Side-chain swaps in a minibinder against a Lactobacillus Fido domain-containing protein

A lone tryptophan marks the site studied on this Lactobacillus Fido domain-containing protein, a mostly helical surface where nonpolar side chains lie among arginines and lysines.

Target sequence: MVNYLSEVDILTINARIIQREGEKHQVSHVRDAEALHFLIEQPKQISFGQELYPTFSSKAGILLIKLIKKHVFDDANKRTATIAFLLFLKRNSYHLKCSWKELADYTLSIAQVDDSELEYTDIYHWVSENIKK

Starting binder, 65 residues: MEEDKVKEYLKKAGIDIEKLKKQFGSEEEFREMLKMMAKDGDLEELAEFLNEMEEIEDFLIEYLK

The predicted pose of the binder on its target:
């Protein structure tokens, strides 16, 4: 059974990151609360009686992609996505196999590629190669 | 969980409640979030996780800025 993240998890992570930065002007409003609701539900989606994201790596991958690309918050979306990804791993007894820098570099690469050019299955594969139970 | 306990765990996670309130458009929206956290959140586990993540958070603040 997969232990999914909630909106509470994401909101709390973002708030902590913003406040730890110490910047005076960093008030990170929830820009798109509806997008947050949908992205939390996305890894659970079923179509025609089958999960759209059947592997843990695809569930973690789609969560990472959507947190980076959907701009739910005014600020710290990449950092929020990275920490949320690590929480999702921990709740499901996975560990990161790569370095923090490698994960951060990969997160940045996803953010820099146009949505129309993202190779989602390559991202799921990367996740499967870089986590362990 | 009581709303006062929610605020306690948020403070334990290093979150300033007054700054958090400003992330919402109104006090009503903030109070609705607190109610959701009281009902649906596992804030104790989350606070512990975030405190363990302090080093990677510091790294990410510098690296992914």
């Amino acid at each position: 059974m997969v232990n999914y993240l909630s909106e509470v998890d994401i909101l709390t992570i973002n708030a902590r990151i913003i406040q730890r930065e110490g910047e005076k002007h960093q008030v990170s409003h929830v820009r798109d609360a509806e997008a947050l609701h949908f992205l939390i539900e996305q890894p659970k989606q079923i179509s025609f009686g089958q999960e759209l994201y059947p592997t843990f790596s695809s569930k973690a991958g789609i969560l990472l992609i959507k947190l980076i690309k959907k701009h739910v918050f005014d600020d710290a979306n990449k950092r929020t996505a990275t920490i949320a990804f690590l929480l999702f791993l921990k709740r499901n007894s996975y560990h990161l196999k790569c370095s923090w820098k490698e994960l951060a570099d990969y997160t940045l690469s996803i953010a820099q590629v146009d949505d129309s050019e993202l190779e989602y299955t390559d991202i799921y594969h990367w996740v499967s190669e870089n986590i362990k139970k | 969980m009581e709303e006062d306990k929610v605020k306690e765990y948020l403070k334990k996670a290093g979150i300033d409640i007054e700054k958090l309130k400003k992330q919402f458009g109104s006090e009503e929206e903030f109070r609705e979030m607190l109610k959701m956290m009281a009902k649906d959140g596992d804030l104790e586990e989350l606070a512990e996780f975030l405190n363990e993540m302090e080093e990677i958070e510091d790294f990410l603040i510098e690296y992914l800025k």

All structures and binding outcomes were computed predictions, not measurements. The binder met the target mainly through its fourth helix. Each mutant was made from, and compared with, the current lead, initially the starting binder.

(1) Leu10His + Leu60Asp was predicted to be a large setback. Binder Leu60, in helix 4, had rested against target Arg79, Thr82 and Ile83, whereas aspartate found no stable partner. In helix 1, His10 gave up only a faint contact with target Thr12. Placing a charge in a largely nonpolar contact at position 60 seemed the likelier cause.

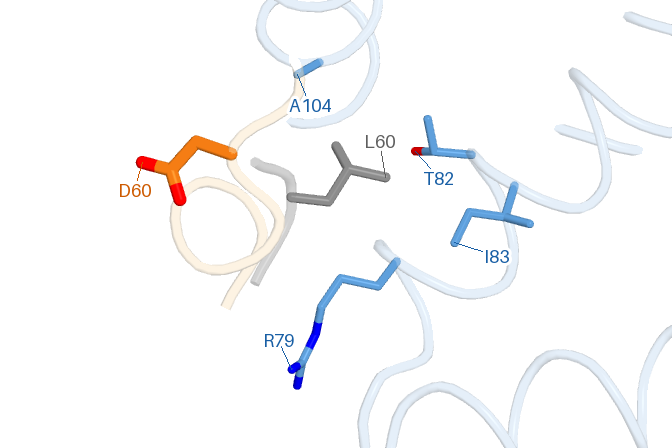
Leu60Asp beside target Arg79, Thr82, Ile83 and Ala104, with the old side chain gray, the new one orange and target residues blue. The close-ups each come from a single predicted structure, whose polar contacts are dashed; some don't hold up in repeat predictions, and the text doesn't count them.

(2) Introduced into the binder, Phe49Ser + Phe59Met left predicted affinity about the same, and neither swap was kept. In helix 4, Ser49 retained target Lys90 but lost Ile83, Leu86 and Leu87, while Met59 retained target Trp100 but lost Lys101. New packing nearby, including binder Leu50 against target Ile13, may have compensated.

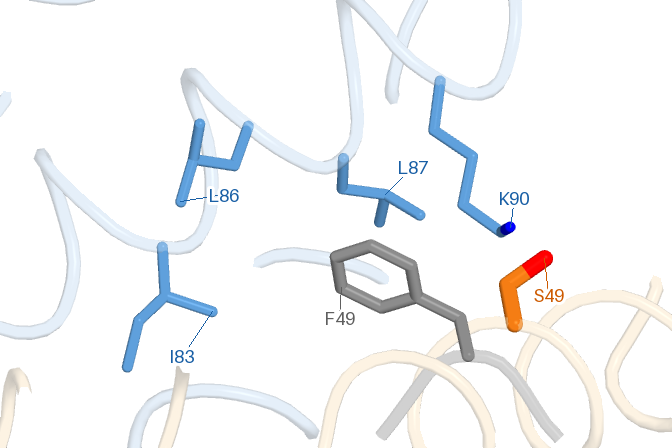
Phe49Ser beside target Ile83, Leu86, Leu87 and Lys90.

(3) Gln23Tyr + Glu57Ile was evaluated, and was predicted to bind more weakly than the current lead. In helix 2, Tyr23 traded hydrogen bonds to target Ser28 and His29 for others to Asn14 and Ala15. In helix 4, Ile57 reached target Ile17 but surrendered salt bridges to Arg16 and Arg20. Either exchange could have been responsible.

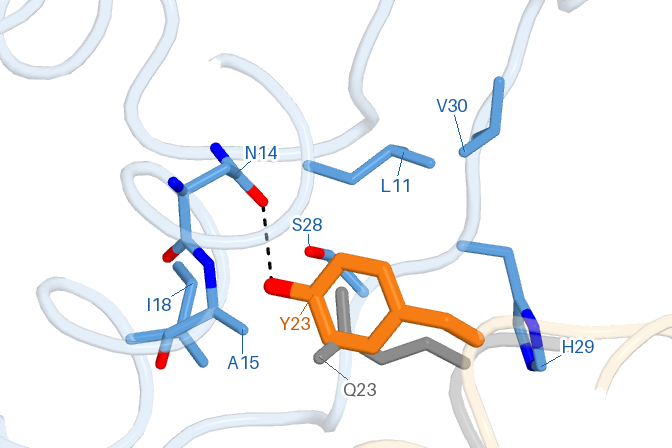
Gln23Tyr among target residues including Asn14, Ala15, Ser28 and His29.

(4) For Glu45Trp + Leu50Thr, both in helix 4, binding was expected to be far weaker than the current lead's. Trp45 lay against target Arg91 in place of a salt bridge, and Thr50 still touched target Arg16 but lost the backbone hydrogen bond. Binder Phe49 also left target Ile83, so several losses may have added up.

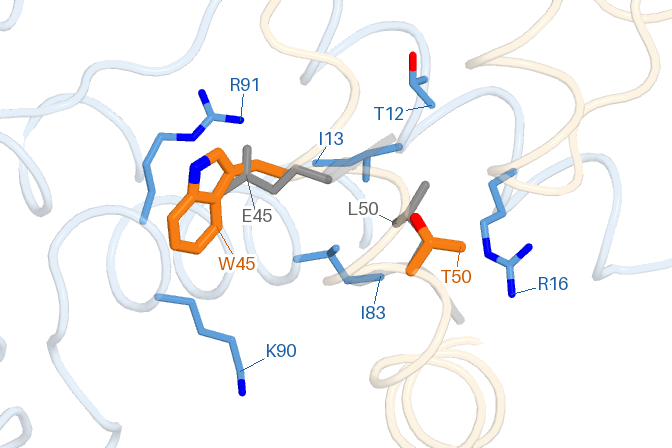
Glu45Trp and Leu50Thr with target residues including Thr12, Arg16 and Arg91.

(5) As a result of Gln23Gly + Ile61Asn, predicted affinity was gained, and this mutant became the current lead. Gly23 lost its hydrogen bonds and only grazed the target loop from Val27 to Val30. In helix 4, Asn61 left target Arg20, stayed against Glu21 and added a hydrogen bond to Arg79. An amide plausibly suited these charged neighbours better than isoleucine, although neither swap was tested alone.

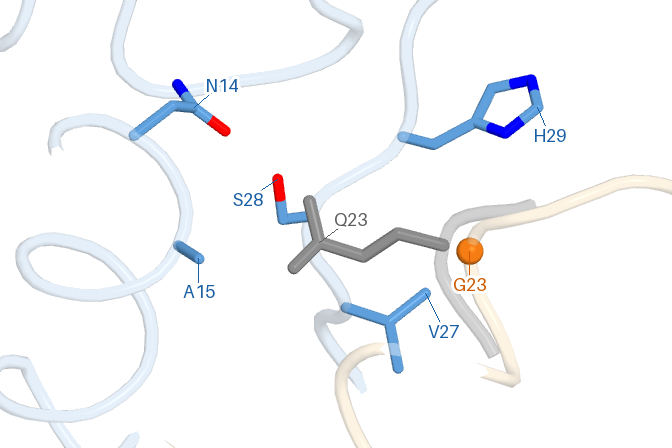
Gln23Gly beside target Asn14, Ala15, Val27, Ser28 and His29.

(6) Ile15Glu + Glu54Tyr was modelled as a large setback. Binder Ile15, in a loop, had covered target Thr12, Ala15 and Arg16. Glutamate hydrogen-bonded to target Ser28 instead, and the neighbouring backbone bonds to target Arg16 and Gln19 disappeared, suggesting a dislodged loop. In helix 4, Tyr54 also forfeited a salt bridge to target Arg20.

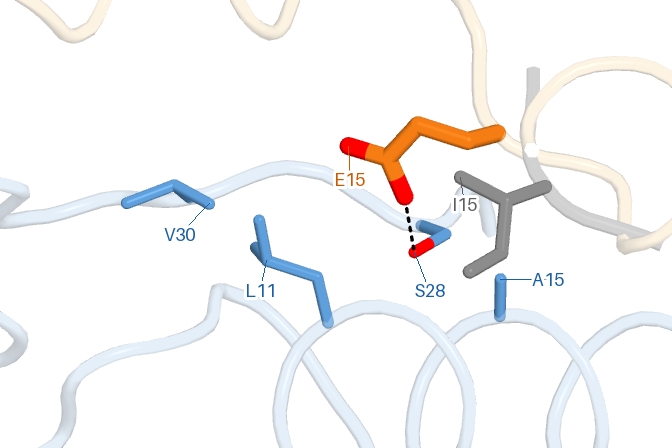
Ile15Glu near target Leu11, Ala15, Ser28 and Val30, with the old binder laid onto the new pose.

(7) Introducing Gly23Thr + Glu54Gln compromised predicted affinity. Thr23 settled against target Val27 and Ser28, while Gln54 stayed beside target Arg20 without the salt bridge. The lost charge pairing or the added bulk at the target loop could have explained the decline.

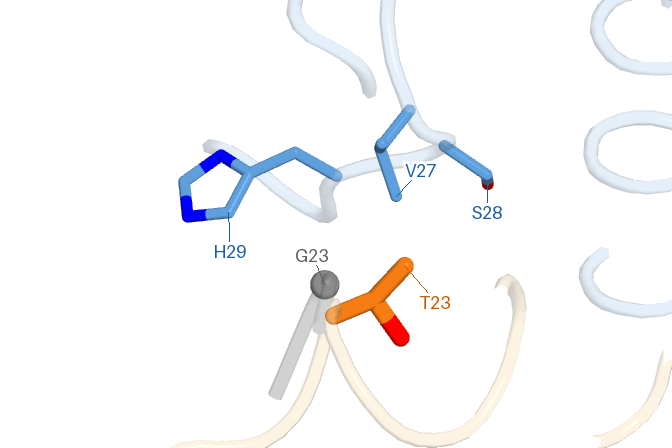
Gly23Thr beside target Val27, Ser28 and His29.

(8) On evaluation, Ile15Asp + Gly23Leu was predicted to bind far more weakly than the current lead. The mutant could not be placed reliably on the target, so no new contacts could be read. A short, charged aspartate was presumably a poor substitute for isoleucine against target Thr12, Ala15 and Arg16.

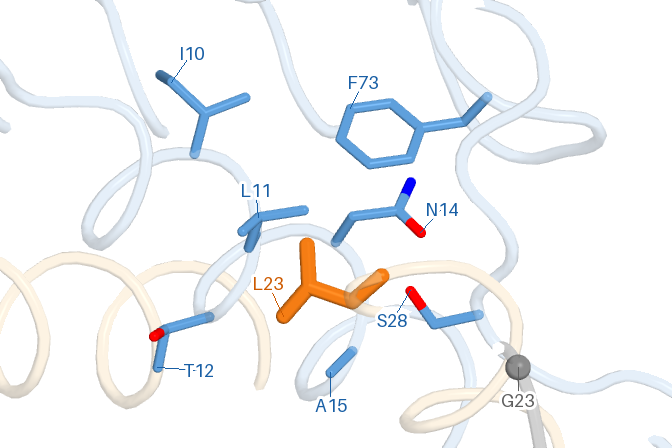
Gly23Leu near target Leu11, Asn14, Ala15 and Ser28, with the mutant laid onto the earlier design's pose.

(9) For Gly23Leu + Phe49Glu, binding was expected to be far weaker than the current lead's. Leu23 added contacts with target Ala15 and the nearby loop. Glu49 formed a salt bridge with target Arg91 but abandoned Ile83 and Leu86. Since serine had been tolerated at position 49, a charge beside this nonpolar patch, or the bulk of Leu23, seemed a better explanation than loss of the ring.

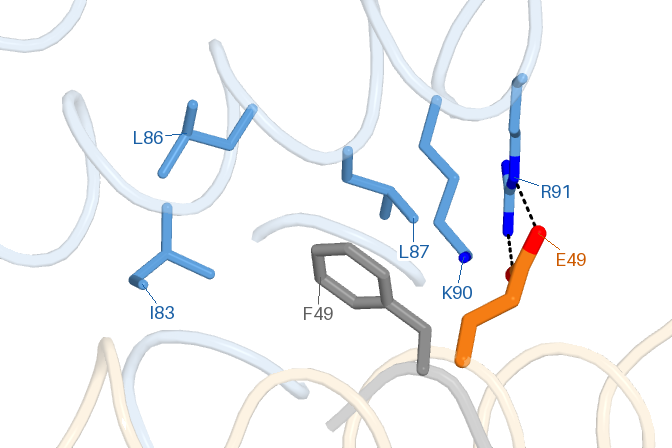
Phe49Glu beside target Ile83, Leu86, Leu87, Lys90 and Arg91.

(10) As a result of Phe49Tyr + Leu50Glu, much predicted affinity was lost. Tyr49 held target Ile83 and Leu87 but not Leu86 or Lys90. Glu50 kept its backbone hydrogen bond to target Arg16, yet lost the packing there and formed no salt bridge. The added polar groups may have shed water without finding partners.

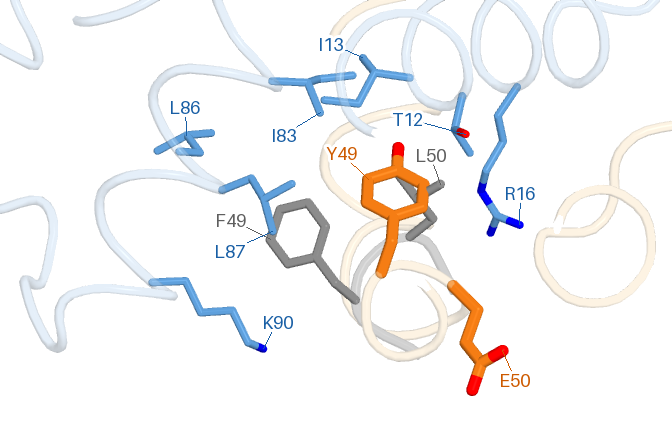
Phe49Tyr and Leu50Glu with target residues including Arg16, Ile83, Leu86 and Leu87.

(11) Asp16Ser + Glu52Gln was predicted to be an improvement and became the current lead. In the binder loop, Ser16 preserved the backbone hydrogen bond to target Gln19. In helix 4, Gln52 gave up a salt bridge to target Lys90, while binder Glu45 regained one to target Arg91. These contacts did not clearly explain the gain.

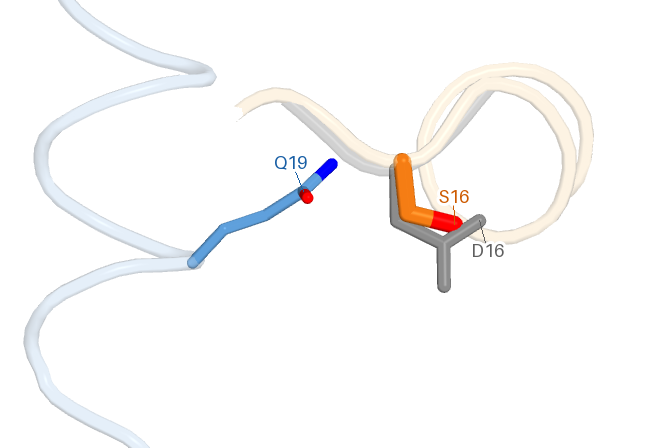
Asp16Ser beside target Gln19.

(12) Introduced together, Met33Gly + Glu54Gly severely compromised predicted affinity. Met33, in helix 3, had brushed target Leu11, and Glu54 had leaned on target Arg20. Neither glycine held a lasting contact. Because glycine favors helices poorly, a loosened binder fold may have added to the cost.

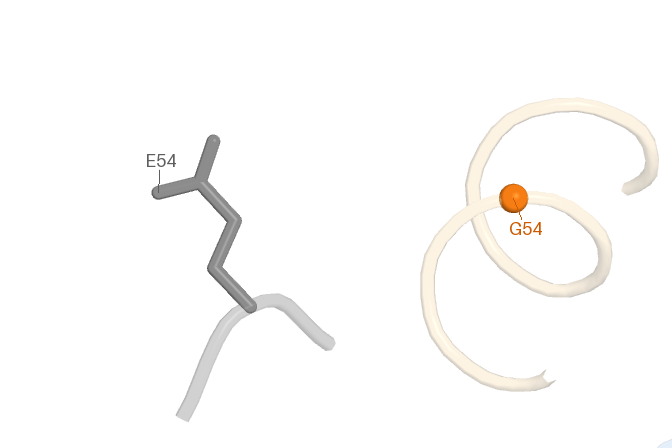
Glu54Gly, with the old binder laid onto the new pose and no target residue close enough to draw.

(13) Ile15Pro + Ile56Met was evaluated, and was modelled to bind far more weakly than the current lead. In helix 4, Met56 kept target Trp100 and added Ile83 and Leu86. Pro15, however, lost target Ala15 and Arg16, and the flanking backbone bonds to Arg16 and Gln19 vanished as in mutant 6, again suggesting a disturbed binder loop.

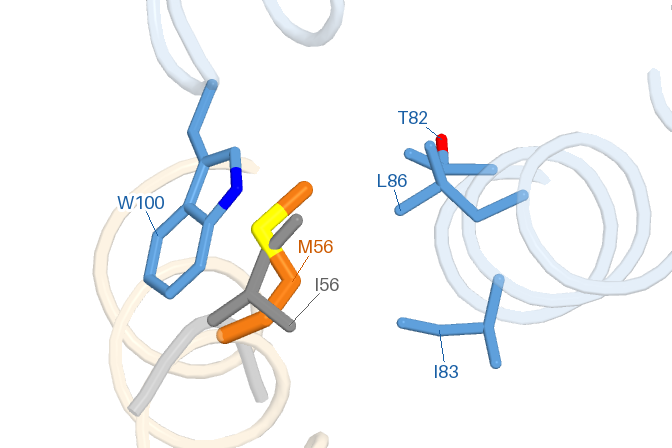
Ile56Met beside target Thr82, Ile83, Leu86 and Trp100.

(14) For Met37Ile + Leu60Glu, binding was expected to be far weaker than the current lead's. Met37, in helix 3, had touched target Val8, and Leu60 had covered target Arg79, Thr82 and Ile83. No trustworthy arrangement emerged for the mutant, but the parallel with mutant 1 pointed toward the acid at position 60.

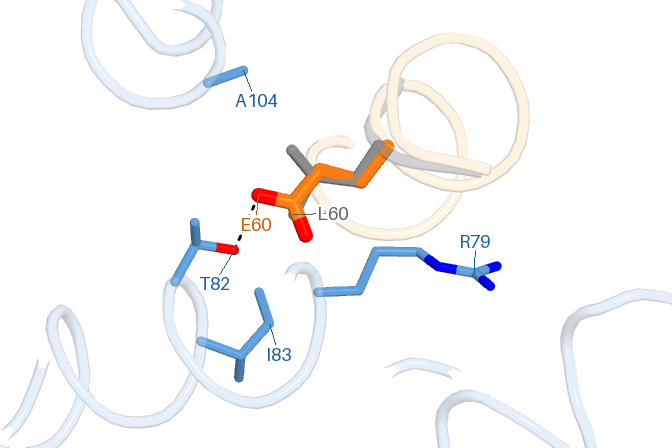
Leu60Glu with target Arg79, Thr82, Ile83 and Ala104.

(15) With Gly23Ser + Ile56Leu, predicted affinity was lost. Ser23 met target Val27 and Ser28 more closely than glycine had, hydrogen-bonding to the Ser28 backbone, and Leu56 remained on target Trp100. The contacts offered no clear reason for the decline.

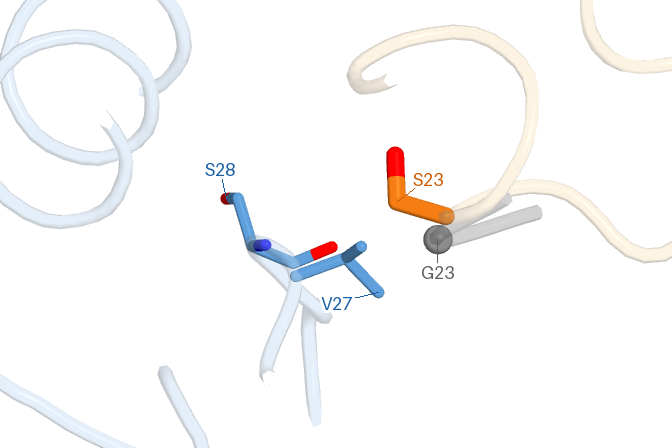
Gly23Ser beside target Val27 and Ser28.

(16) Glu45Gln + Ile56Met was predicted to be a wash and was not kept. Gln45 replaced the salt bridge to target Arg91 with a hydrogen bond, and Met56 touched target Leu86 as well as Trp100. Tolerance of methionine here suggested that proline had caused most of the loss in mutant 13.

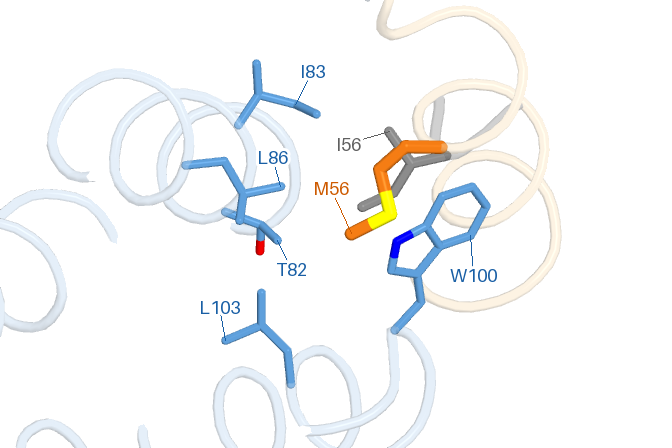
Ile56Met beside target Thr82, Ile83, Leu86, Trp100 and Leu103.

(17) Introduced into the binder, Glu45Tyr + Glu57Ile improved predicted affinity, and both swaps were carried forward. Tyr45 exchanged the salt bridge to target Arg91 for packing on Leu87. Ile57 traded salt bridges to target Arg16 and Arg20 for nonpolar contact with Ile17, Arg20 and Ile83, while binder Glu54 took up a bridge to Arg16. Better coverage of nonpolar surface was a plausible cause. Glu57Ile had also appeared in mutant 3, so its companion swap or the intervening changes apparently mattered.

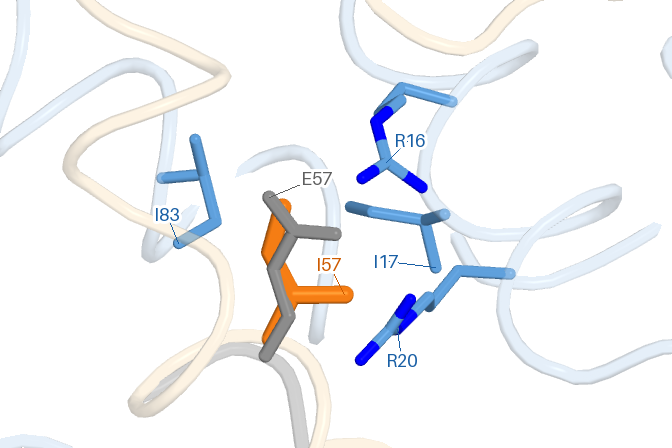
Glu57Ile beside target Arg16, Ile17, Arg20 and Ile83.

(18) On evaluation, Gly14Asp + Leu60Trp was predicted to bind far more weakly than the current lead. Trp60 kept target Arg79 and Thr82 but exchanged Ile83 for Ala104, and binder Phe59 came off target Trp100, suggesting an oversized ring. Asp14, like glycine, only skimmed target Arg16 and Gln19, though it may have strained the binder loop.

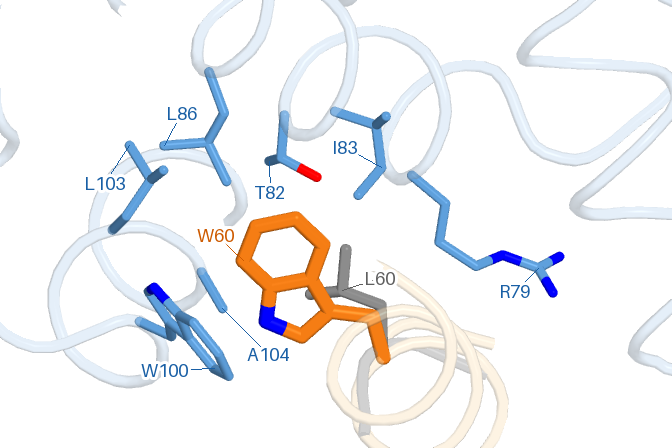
Leu60Trp among target residues including Arg79, Thr82, Ile83, Trp100 and Ala104.

(19) For Leu20Lys + Leu43Tyr, binding was expected to be weaker than the current lead's. In helix 2, Lys20 lost marginal contacts with target Ala15 and Gln19, while Tyr43, in helix 4, pressed more fully on target Val8. The binder shifted, and its Ile15 left target Thr12 and Arg16, which may have outweighed new contacts elsewhere.

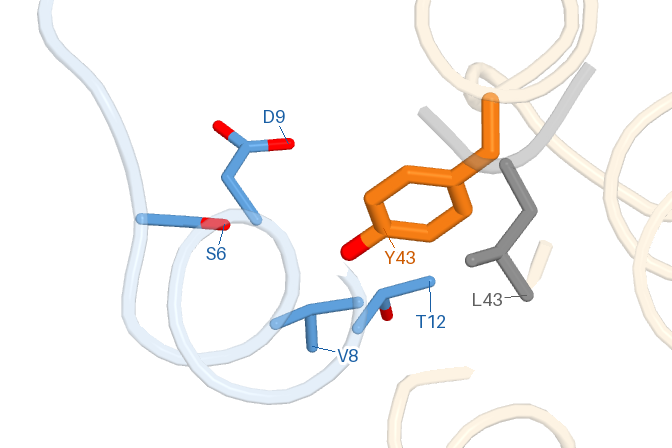
Leu43Tyr beside target Ser6, Val8, Asp9 and Thr12.

The best design overall was mutant 17, carrying Asp16Ser + Gln23Gly + Glu45Tyr + Glu52Gln + Glu57Ile + Ile61Asn. It was predicted to bind far better than the starting binder, with a confidently modelled interface.

Final sequence: MEEDKVKEYLKKAGISIEKLKKGFGSEEEFREMLKMMAKDGDLEYLAEFLNQMEEIIDFLNEYLK

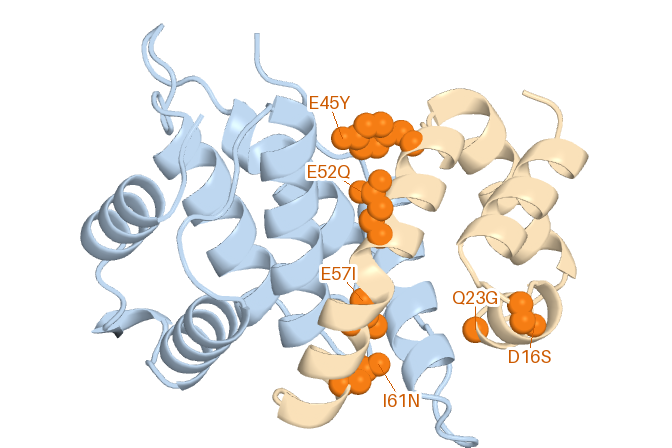
The final complex, with the target pale blue, the binder pale orange and side chains that differ from the start as orange spheres.

Because swaps came in pairs, preferences at single positions remained inferences. The predictions favored a largely nonpolar face on binder helix 4: Tyr45 and Phe49 around target Leu87, Leu50 against Thr12 and Arg16, Ile56 and Phe59 on Trp100, and Ile57 and a medium-sized Leu60 around Ile83. Around that face they favored polar partners, with binder Glu54 pairing with target Arg16 and Arg20, and binder Asn61 bonding to target Arg79. Binder Tyr63, never varied, bonded to target Lys101 and Asp105. Elsewhere they favored a nonpolar Ile15, whose neighbours' backbones held target Arg16 and Gln19, and glycine at binder position 23.

The predictions disfavored mutants with acids at binder positions 15, 49, 50 or 60, despite the site's many basic residues. They also disfavored those with proline at 15, tryptophan at 60, a replacement for Glu54, or a side chain restored at 23, even when it added contacts.